# Mutating a nanobody against a Thermaceae glutaredoxin

The starting design is a nanobody modelled against one flank of a Thermaceae glutaredoxin, a small redox protein. Every complex here is a prediction, and every effect on binding is judged by computation rather than measured.

Target sequence: MIRVYGLTGCGPCEVVKLFLKQKNLPFEFLDVQESPEARQKVLEMVGTLTAGVVLEVNGEPIALSGVSIPKLEAWYQEYLRRWRT

Starting nanobody: QVQLQESGGGLVQAGGSLRLSCAAAGRTSSIYVMGWFRQAPGKEREFVGTMDLNRDITYYADSVKGRFIISRDNAKNTVYLQMNSLKPEDTAVYYCAARTSERILGGGFDYWGQGTQVTVSS

This is the structural model for those sequences.
């Protein structure tokens, strides 16, 4: 299960959602401003709410510092290596 | 590599104050978050608070909000934890932790200090 932590309507968050959809990877989106539980989880995982988008796969966080297609492709290659869909 | 060294722990009476320091050495330019966790005997390590070093924004656990203040001194690569209105429940080993931008993947904090004991007597 992929979880995407971010802000509803933010541009970088929408890029990540589209990337995952194009790869046929199902995900759950969690808004850190609307969910106290999501906020706490992000702080425990990466220590800031302004790091852009944080991805979690099967309970293991994979944070992105800034969102770009090269970083998402690097994440995707590591996702395939670790979790093979 | 980054090395983190905590200092400033000790014994203090309830209601008192204590200031912890965490000095970072080594390849410190990649550090973008520094902060504090604590672990009481028989408990899991818990989040206390952090600073996003790029934006100078701080975050705190609810249990310490309003009592603890994180600050920094960039000239020395040092982050501080000012602990005020201390309670016996704040007794723990306090760890400094740092997250770096060198890791594209992975969660959590990359580097940890050895810990410093804080004991709050009633």
């Amino acid at each position: 299960m992929i979880r995407v932590y971010g802000l509803t309507g933010c541009g970088p968050c929408e890029v990540v959602k589209l990337f995952l959809k194009q790869k046929n990877l199902p995900f759950e989106f969690l808004d850190v401003q609307e969910s106290p539980e999501a906020r706490q989880k992000v702080l425990e995982m990466v220590g800031t709410l302004t790091a852009g988008v944080v991805l979690e796969v099967n309970g293991e966080p994979i944070a992105l510092s800034g969102v770009s297609i090269p970083k998402l492709e690097a994440w995707y290659q590591e996702y395939l290596r670790r979790w093979r869909t | 590599q980054v090395q983190l060294q905590e200092s400033g722990g000790g014994l203090v009476q309830a209601g008192g104050s204590l200031r912890l320091s965490c000095a970072a050495a080594g390849r410190t330019s990649s550090i973008y978050v520094m902060g504090w966790f604590r672990q009481a005997p028989g408990k899991e390590r818990e989040f206390v608070g952090t600073m996003d070093l790029n934006r100078d924004i701080t975050y705190y656990a609810d249990s310490v909000k309003g009592r603890f203040i994180i600050s920094r001194d960039n000239a020395k690569n040092t982050v501080y934890l000012q602990m005020n209105s201390l309670k016996p429940e704040d007794t723990a080993v306090y760890y400094c932790a740092a997250r770096t931008s060198e890791r594209i993947l992975g969660g959590g904090f990359d580097y940890w200090g050895q810990g410093t004991q804080v004991t709050v007597s009633s």

Numbering runs sequentially along each chain, with no antibody scheme. Residues belong to the nanobody unless marked as the target's.

The nanobody sits over the end of a target helix (L43 to V46) and the following loop (G47 to T50). From CDR2, T50, D52, R55 and Y59 hydrogen-bond to that loop, while V33 of CDR1 packs against it. Framework residue F47 meets target L43. In CDR3, R99 and F109 lean on target V46, G108 makes a backbone hydrogen bond with target M45, and L105 reaches target I62, W75 and E78.

Each mutant is built on the best design so far, the parent sequence.

## R55K/R99F/F109W

Following R55K/R99F/F109W, predicted binding is reduced. The parent's R55 hydrogen-bonds to target T50, and the other two positions cover target V46. The mutant has no reliable placement, so its contacts cannot tell us which change hurts.

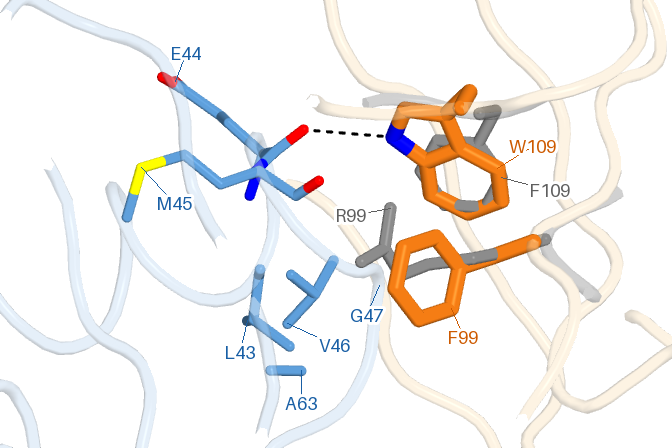
F109W and R99F near target L43 to G47, with old side chains in gray, new ones in orange and target residues in blue. Each close-up shows one of several predicted models, with close polar atoms joined by dashes; the description keeps to bonds found in a majority of the models.

## D52H/I57Y/I104T/G106Y

The computed verdict on D52H/I57Y/I104T/G106Y is a large loss. No convincing complex emerges. Histidine removes a carboxylate that bonds to target T48 and T50, and two tyrosines add bulk where the parent only grazes the target. Either could be costly.

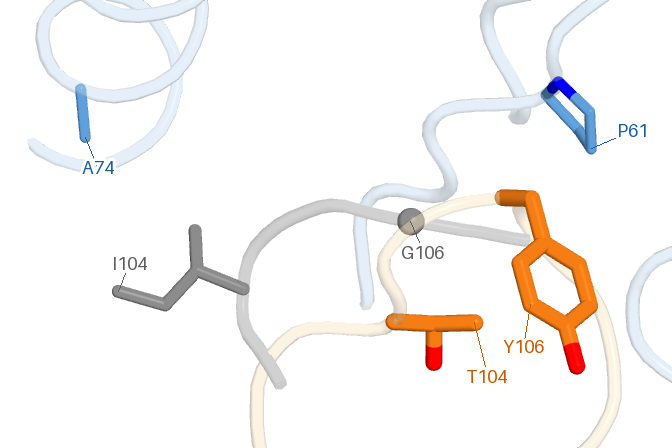
G106Y and I104T near target P61 and A74, overlaid on the parent's pose.

## V33N/Y59N/L105F

With V33N/Y59N/L105F, the nanobody is expected to bind less readily. Its position becomes uncertain. Small, polar asparagines may be poor replacements for the valine and tyrosine packed around target T48, though the larger ring at 105 could also contribute.

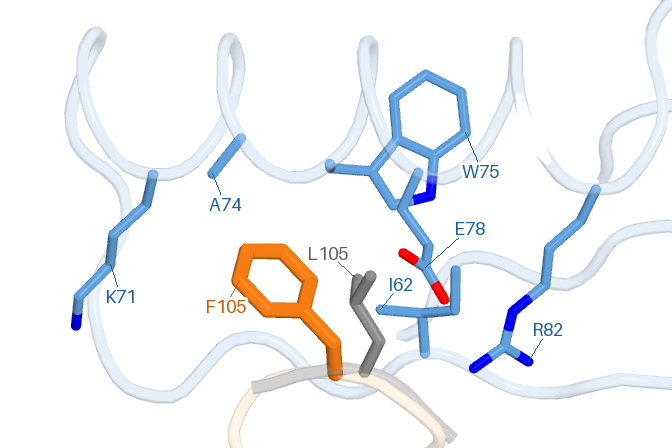
L105F beside target I62, W75 and E78.

## D52E/I57A/F109I

D52E/I57A/F109I is likely a wash. The longer E52 keeps hydrogen bonds to target T48 and T50, and A57 gives up only a marginal contact. I109 covers target V46 and G47 less well than phenylalanine, and R55 and Y59 each lose a hydrogen bond. New packing of F37 and F47 on target E44 may compensate. The parent stays.

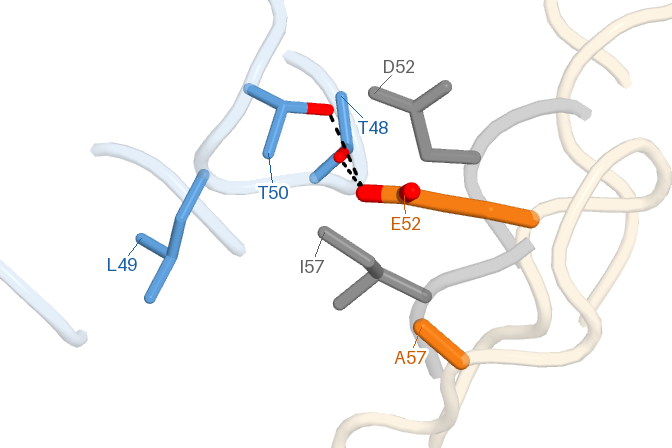
D52E and I57A beside target T48, L49 and T50.

## I104E/G106A/F109W

I104E/G106A/F109W greatly enhances predicted binding. Where phenylalanine only packed, W109 hydrogen-bonds to the backbone of target E44 and M45. Helix ends expose carbonyl oxygens, which plausibly suit the indole NH.

A106 gains a backbone hydrogen bond with target strand residue A63, and R99 gains one to the backbone of target V46, although G108 loses its bond. E104 has no steady contact. The credit cannot be divided, and all three mutations enter the parent sequence.

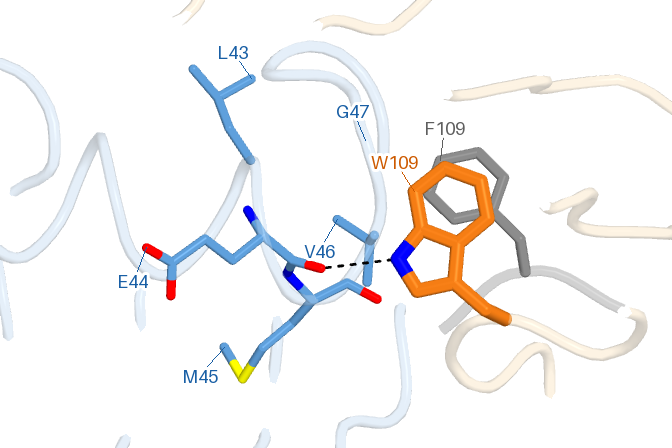
F109W against target L43 to G47.

## D52F/R55T/Y59W/R99S

For D52F/R55T/Y59W/R99S, the prediction is a heavy loss. The model cannot settle on a binding mode. F52 has no polar group for the target's threonines, W59 lacks the tyrosine hydroxyl, and S99 may be too short to reach target V46.

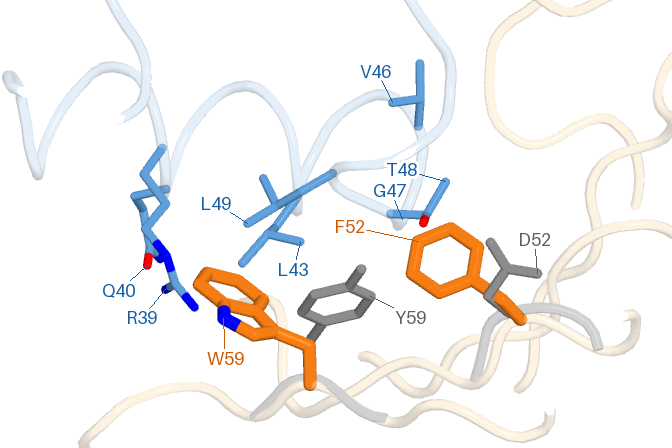
Y59W and D52F near target L43, T48 and L49, overlaid on the parent's pose.

## R103Y/L105R/A106R

Carrying R103Y/L105R/A106R, the nanobody binds less readily in the model. Position 103 has no steady contact before or after. R105 takes over the backbone bond to target A63 but gives up leucine's packing on target I62, A74 and W75, a nonpolar patch that probably suits a charge poorly. W109 loses its bond to target M45, and new hydrogen bonds from E104, G107 and G108 do not rescue the mutant.

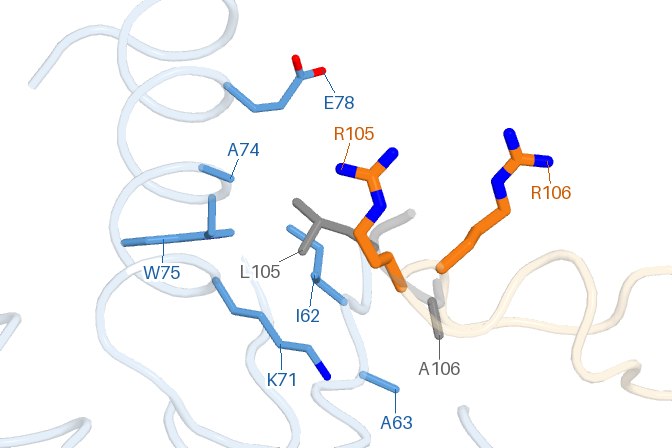
L105R and A106R near target I62, A63 and W75.

## E104L/A106R/G108Y/W109F

E104L/A106R/G108Y/W109F is likely a major setback. F109 packs on target V46 and G47 but cannot hydrogen-bond to the helix end, and R106 loses the backbone link to target A63. L104 and Y108 add almost no contact in return. Both anchors gained earlier are gone, which may explain the size of the drop.

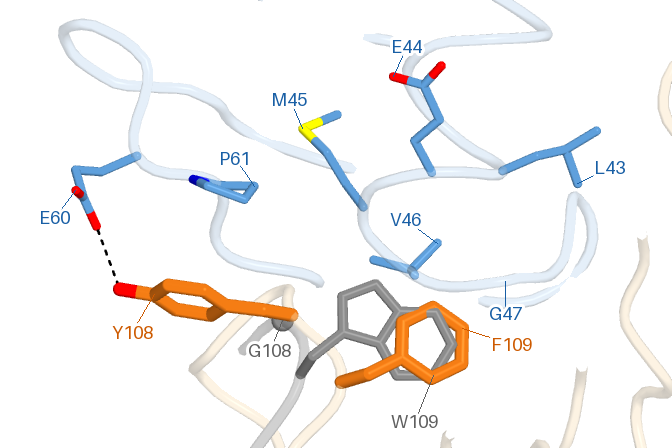
W109F and G108Y near target E44 to G47 and P61.

## D52Q/L105Q/G108V/W109H

After D52Q/L105Q/G108V/W109H, computed binding falls sharply. No dependable pose remains to inspect. The mutations neutralize the carboxylate at the target loop, make the residue facing target W75 polar, replace a flexible glycine and shrink the ring at the helix end.

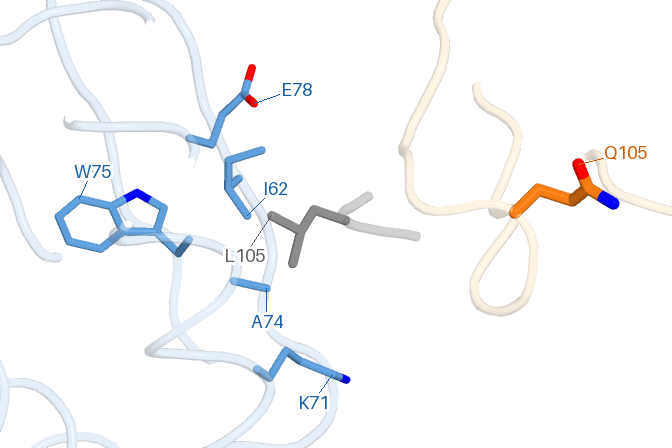
L105Q near target I62, A74 and W75, overlaid on the parent's pose.

## R55T/Y59K/R99D

The modelled result of R55T/Y59K/R99D is a large loss. Its docking is unresolved. Lysine cannot reproduce the flat ring lying on target L43, T48 and L49, and aspartate cannot donate a hydrogen bond to the carbonyl of target V46. Both are plausible costs.

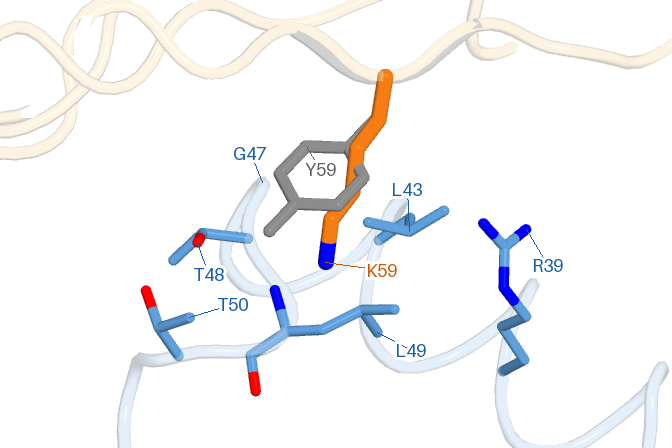
Y59K near target L43, T48 and L49, overlaid on the parent's pose.

## R99W/A106S/G107L/G108A

With R99W/A106S/G107L/G108A, the nanobody is expected to bind far less readily. It finds no trustworthy fit. The parent's two glycines skim target M45, V46, P61 and I62, so side chains here, or tryptophan at 99, may crowd CDR3.

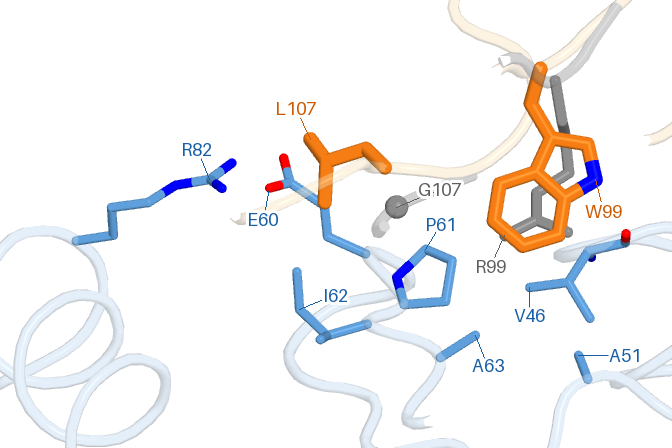
R99W and G107L near target V46, P61 and I62, overlaid on the parent's pose.

## D52E/Y59F/G107I

D52E/Y59F/G107I looks like a serious setback in the prediction. F59 keeps the ring's packing but, without the hydroxyl, loses hydrogen bonds to target T48 and L49. I107 makes only glancing contact, and W109 loses its bond to target M45. E52 keeps its hydrogen bonds and appeared earlier in a neutral mutant, so suspicion falls more on the other two changes.

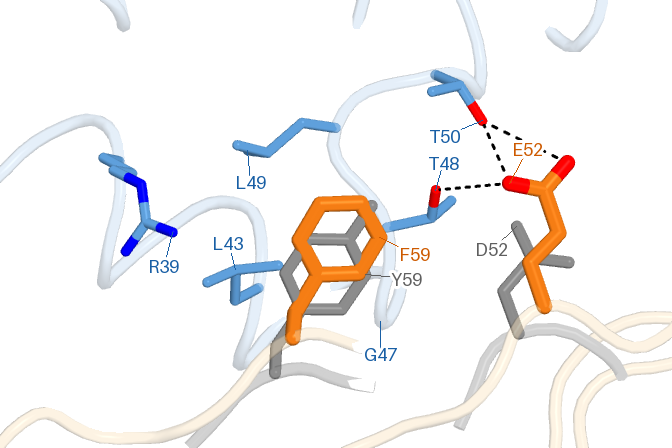
Y59F and D52E beside target L43 and T48 to T50.

## T50S/R55G/R99N/L105P

Following T50S/R55G/R99N/L105P, predicted binding is enhanced. S50 and N99 preserve the hydrogen bonds to the backbone of target G47 and V46 with smaller side chains, while G55 lets go of target T50. P105 keeps target I62 and trades target A74 and W75 for L64, possibly stiffening CDR3 too.

W109 now packs on target V46, perhaps using room vacated by arginine, and V33 regains contact with target T48. All four mutations carry forward into the parent sequence.

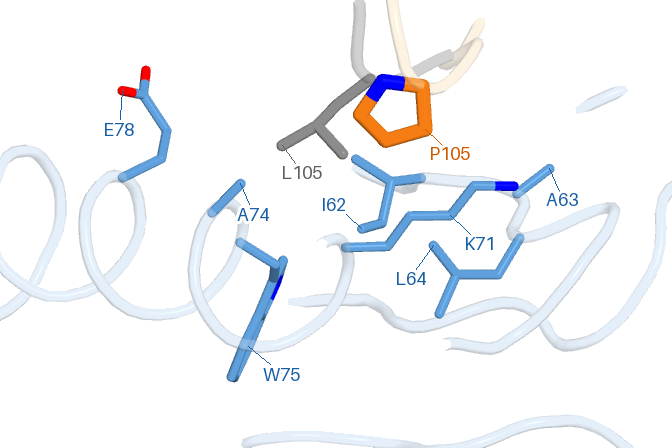
L105P near target I62, L64 and W75.

## N99A/A106E/W109F

N99A/A106E/W109F comes out as a predicted loss. E106 retains the backbone bond to target A63, and F109 still packs on target M45, V46 and G47. However, neither A99 nor F109 keeps its hydrogen bonds to the helix end, suggesting that packing alone is a poor substitute there.

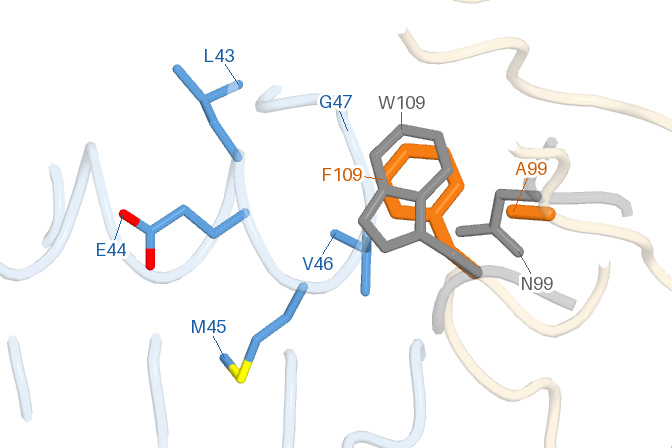
W109F and N99A beside target E44 to G47.

## E104Q/A106W/G107V/W109Y

Bearing E104Q/A106W/G107V/W109Y, the nanobody is predicted to bind less readily. Q104 has no steady contact, but W106 packs broadly around target I62 and W75, and V107 bonds to the backbone of target P61. Y109 shifts its hydrogen bonds from target E44 and M45 to L43 and G47. With so much new contact, the decline has no obvious explanation.

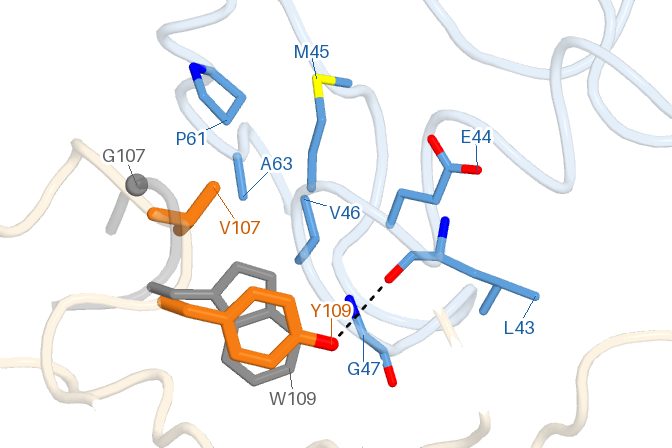
W109Y and G107V near target L43 to G47, P61 and A63.

## S50T/N99R/E104L/G107A

S50T/N99R/E104L/G107A is likely a large setback. T50 behaves like serine, L104 has no steady contact, and A107 only brushes target P61. R99 bonds to the backbone of target M45 and V46, while W109 loses its hold on target M45. The two may compete, but arginine worked in an earlier parent, so it cannot simply take the blame.

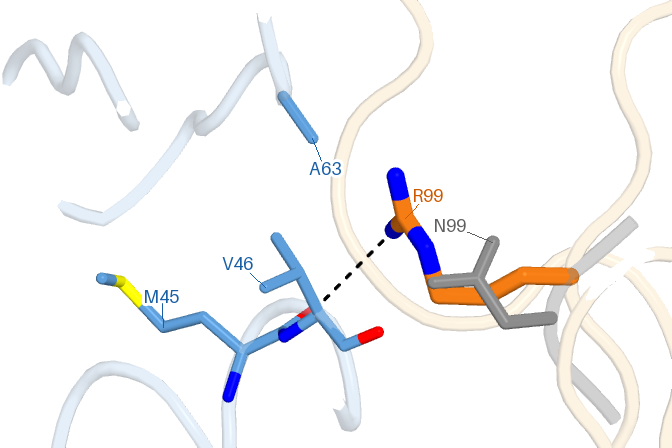
N99R near target M45, V46 and A63.

## What this target wants

The best design combines I104E/G106A/F109W with T50S/R55G/R99N/L105P. Its predicted binding is far better than the starting design's, with moderate confidence in the modelled interface.

Final sequence: QVQLQESGGGLVQAGGSLRLSCAAAGRTSSIYVMGWFRQAPGKEREFVGSMDLNGDITYYADSVKGRFIISRDNAKNTVYLQMNSLKPEDTAVYYCAANTSEREPAGGWDYWGQGTQVTVSS

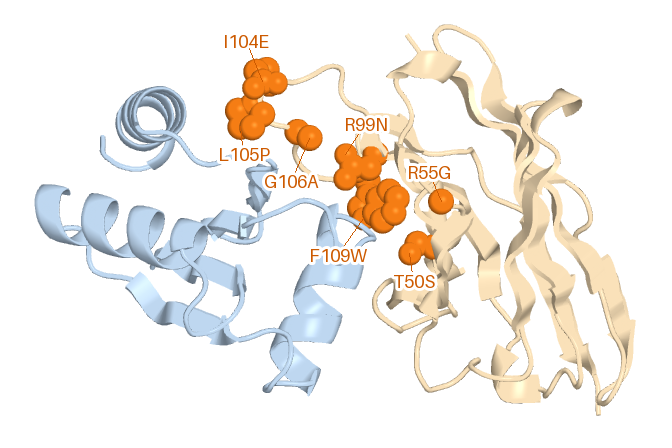
The final complex, with the target in pale blue, the nanobody in pale orange and mutated side chains as orange spheres.

Since mutations always came in groups, individual preferences are inferences. At the target's helix end, the predictions favor side chains that hydrogen-bond to exposed backbone: tryptophan at 109, which also packs, and a donor such as asparagine at 99, with F47 covering target L43 and E44.

Along the target's G47 to T50 loop, they favor tyrosine at 59 for both ring and hydroxyl, a carboxylate at 52, a small hydroxyl side chain at 50 and nonpolar V33. Against the target's strand, they favor compact, nonpolar P105 on target I62 and L64, and small A106 pairing its backbone with target A63.

The predictions argue against replacing Y59, putting a ring at 52, making 105 polar or enlarging 106. They also favor keeping glycine at 107 and 108, since every mutant with a side chain at either position is computed to bind worse.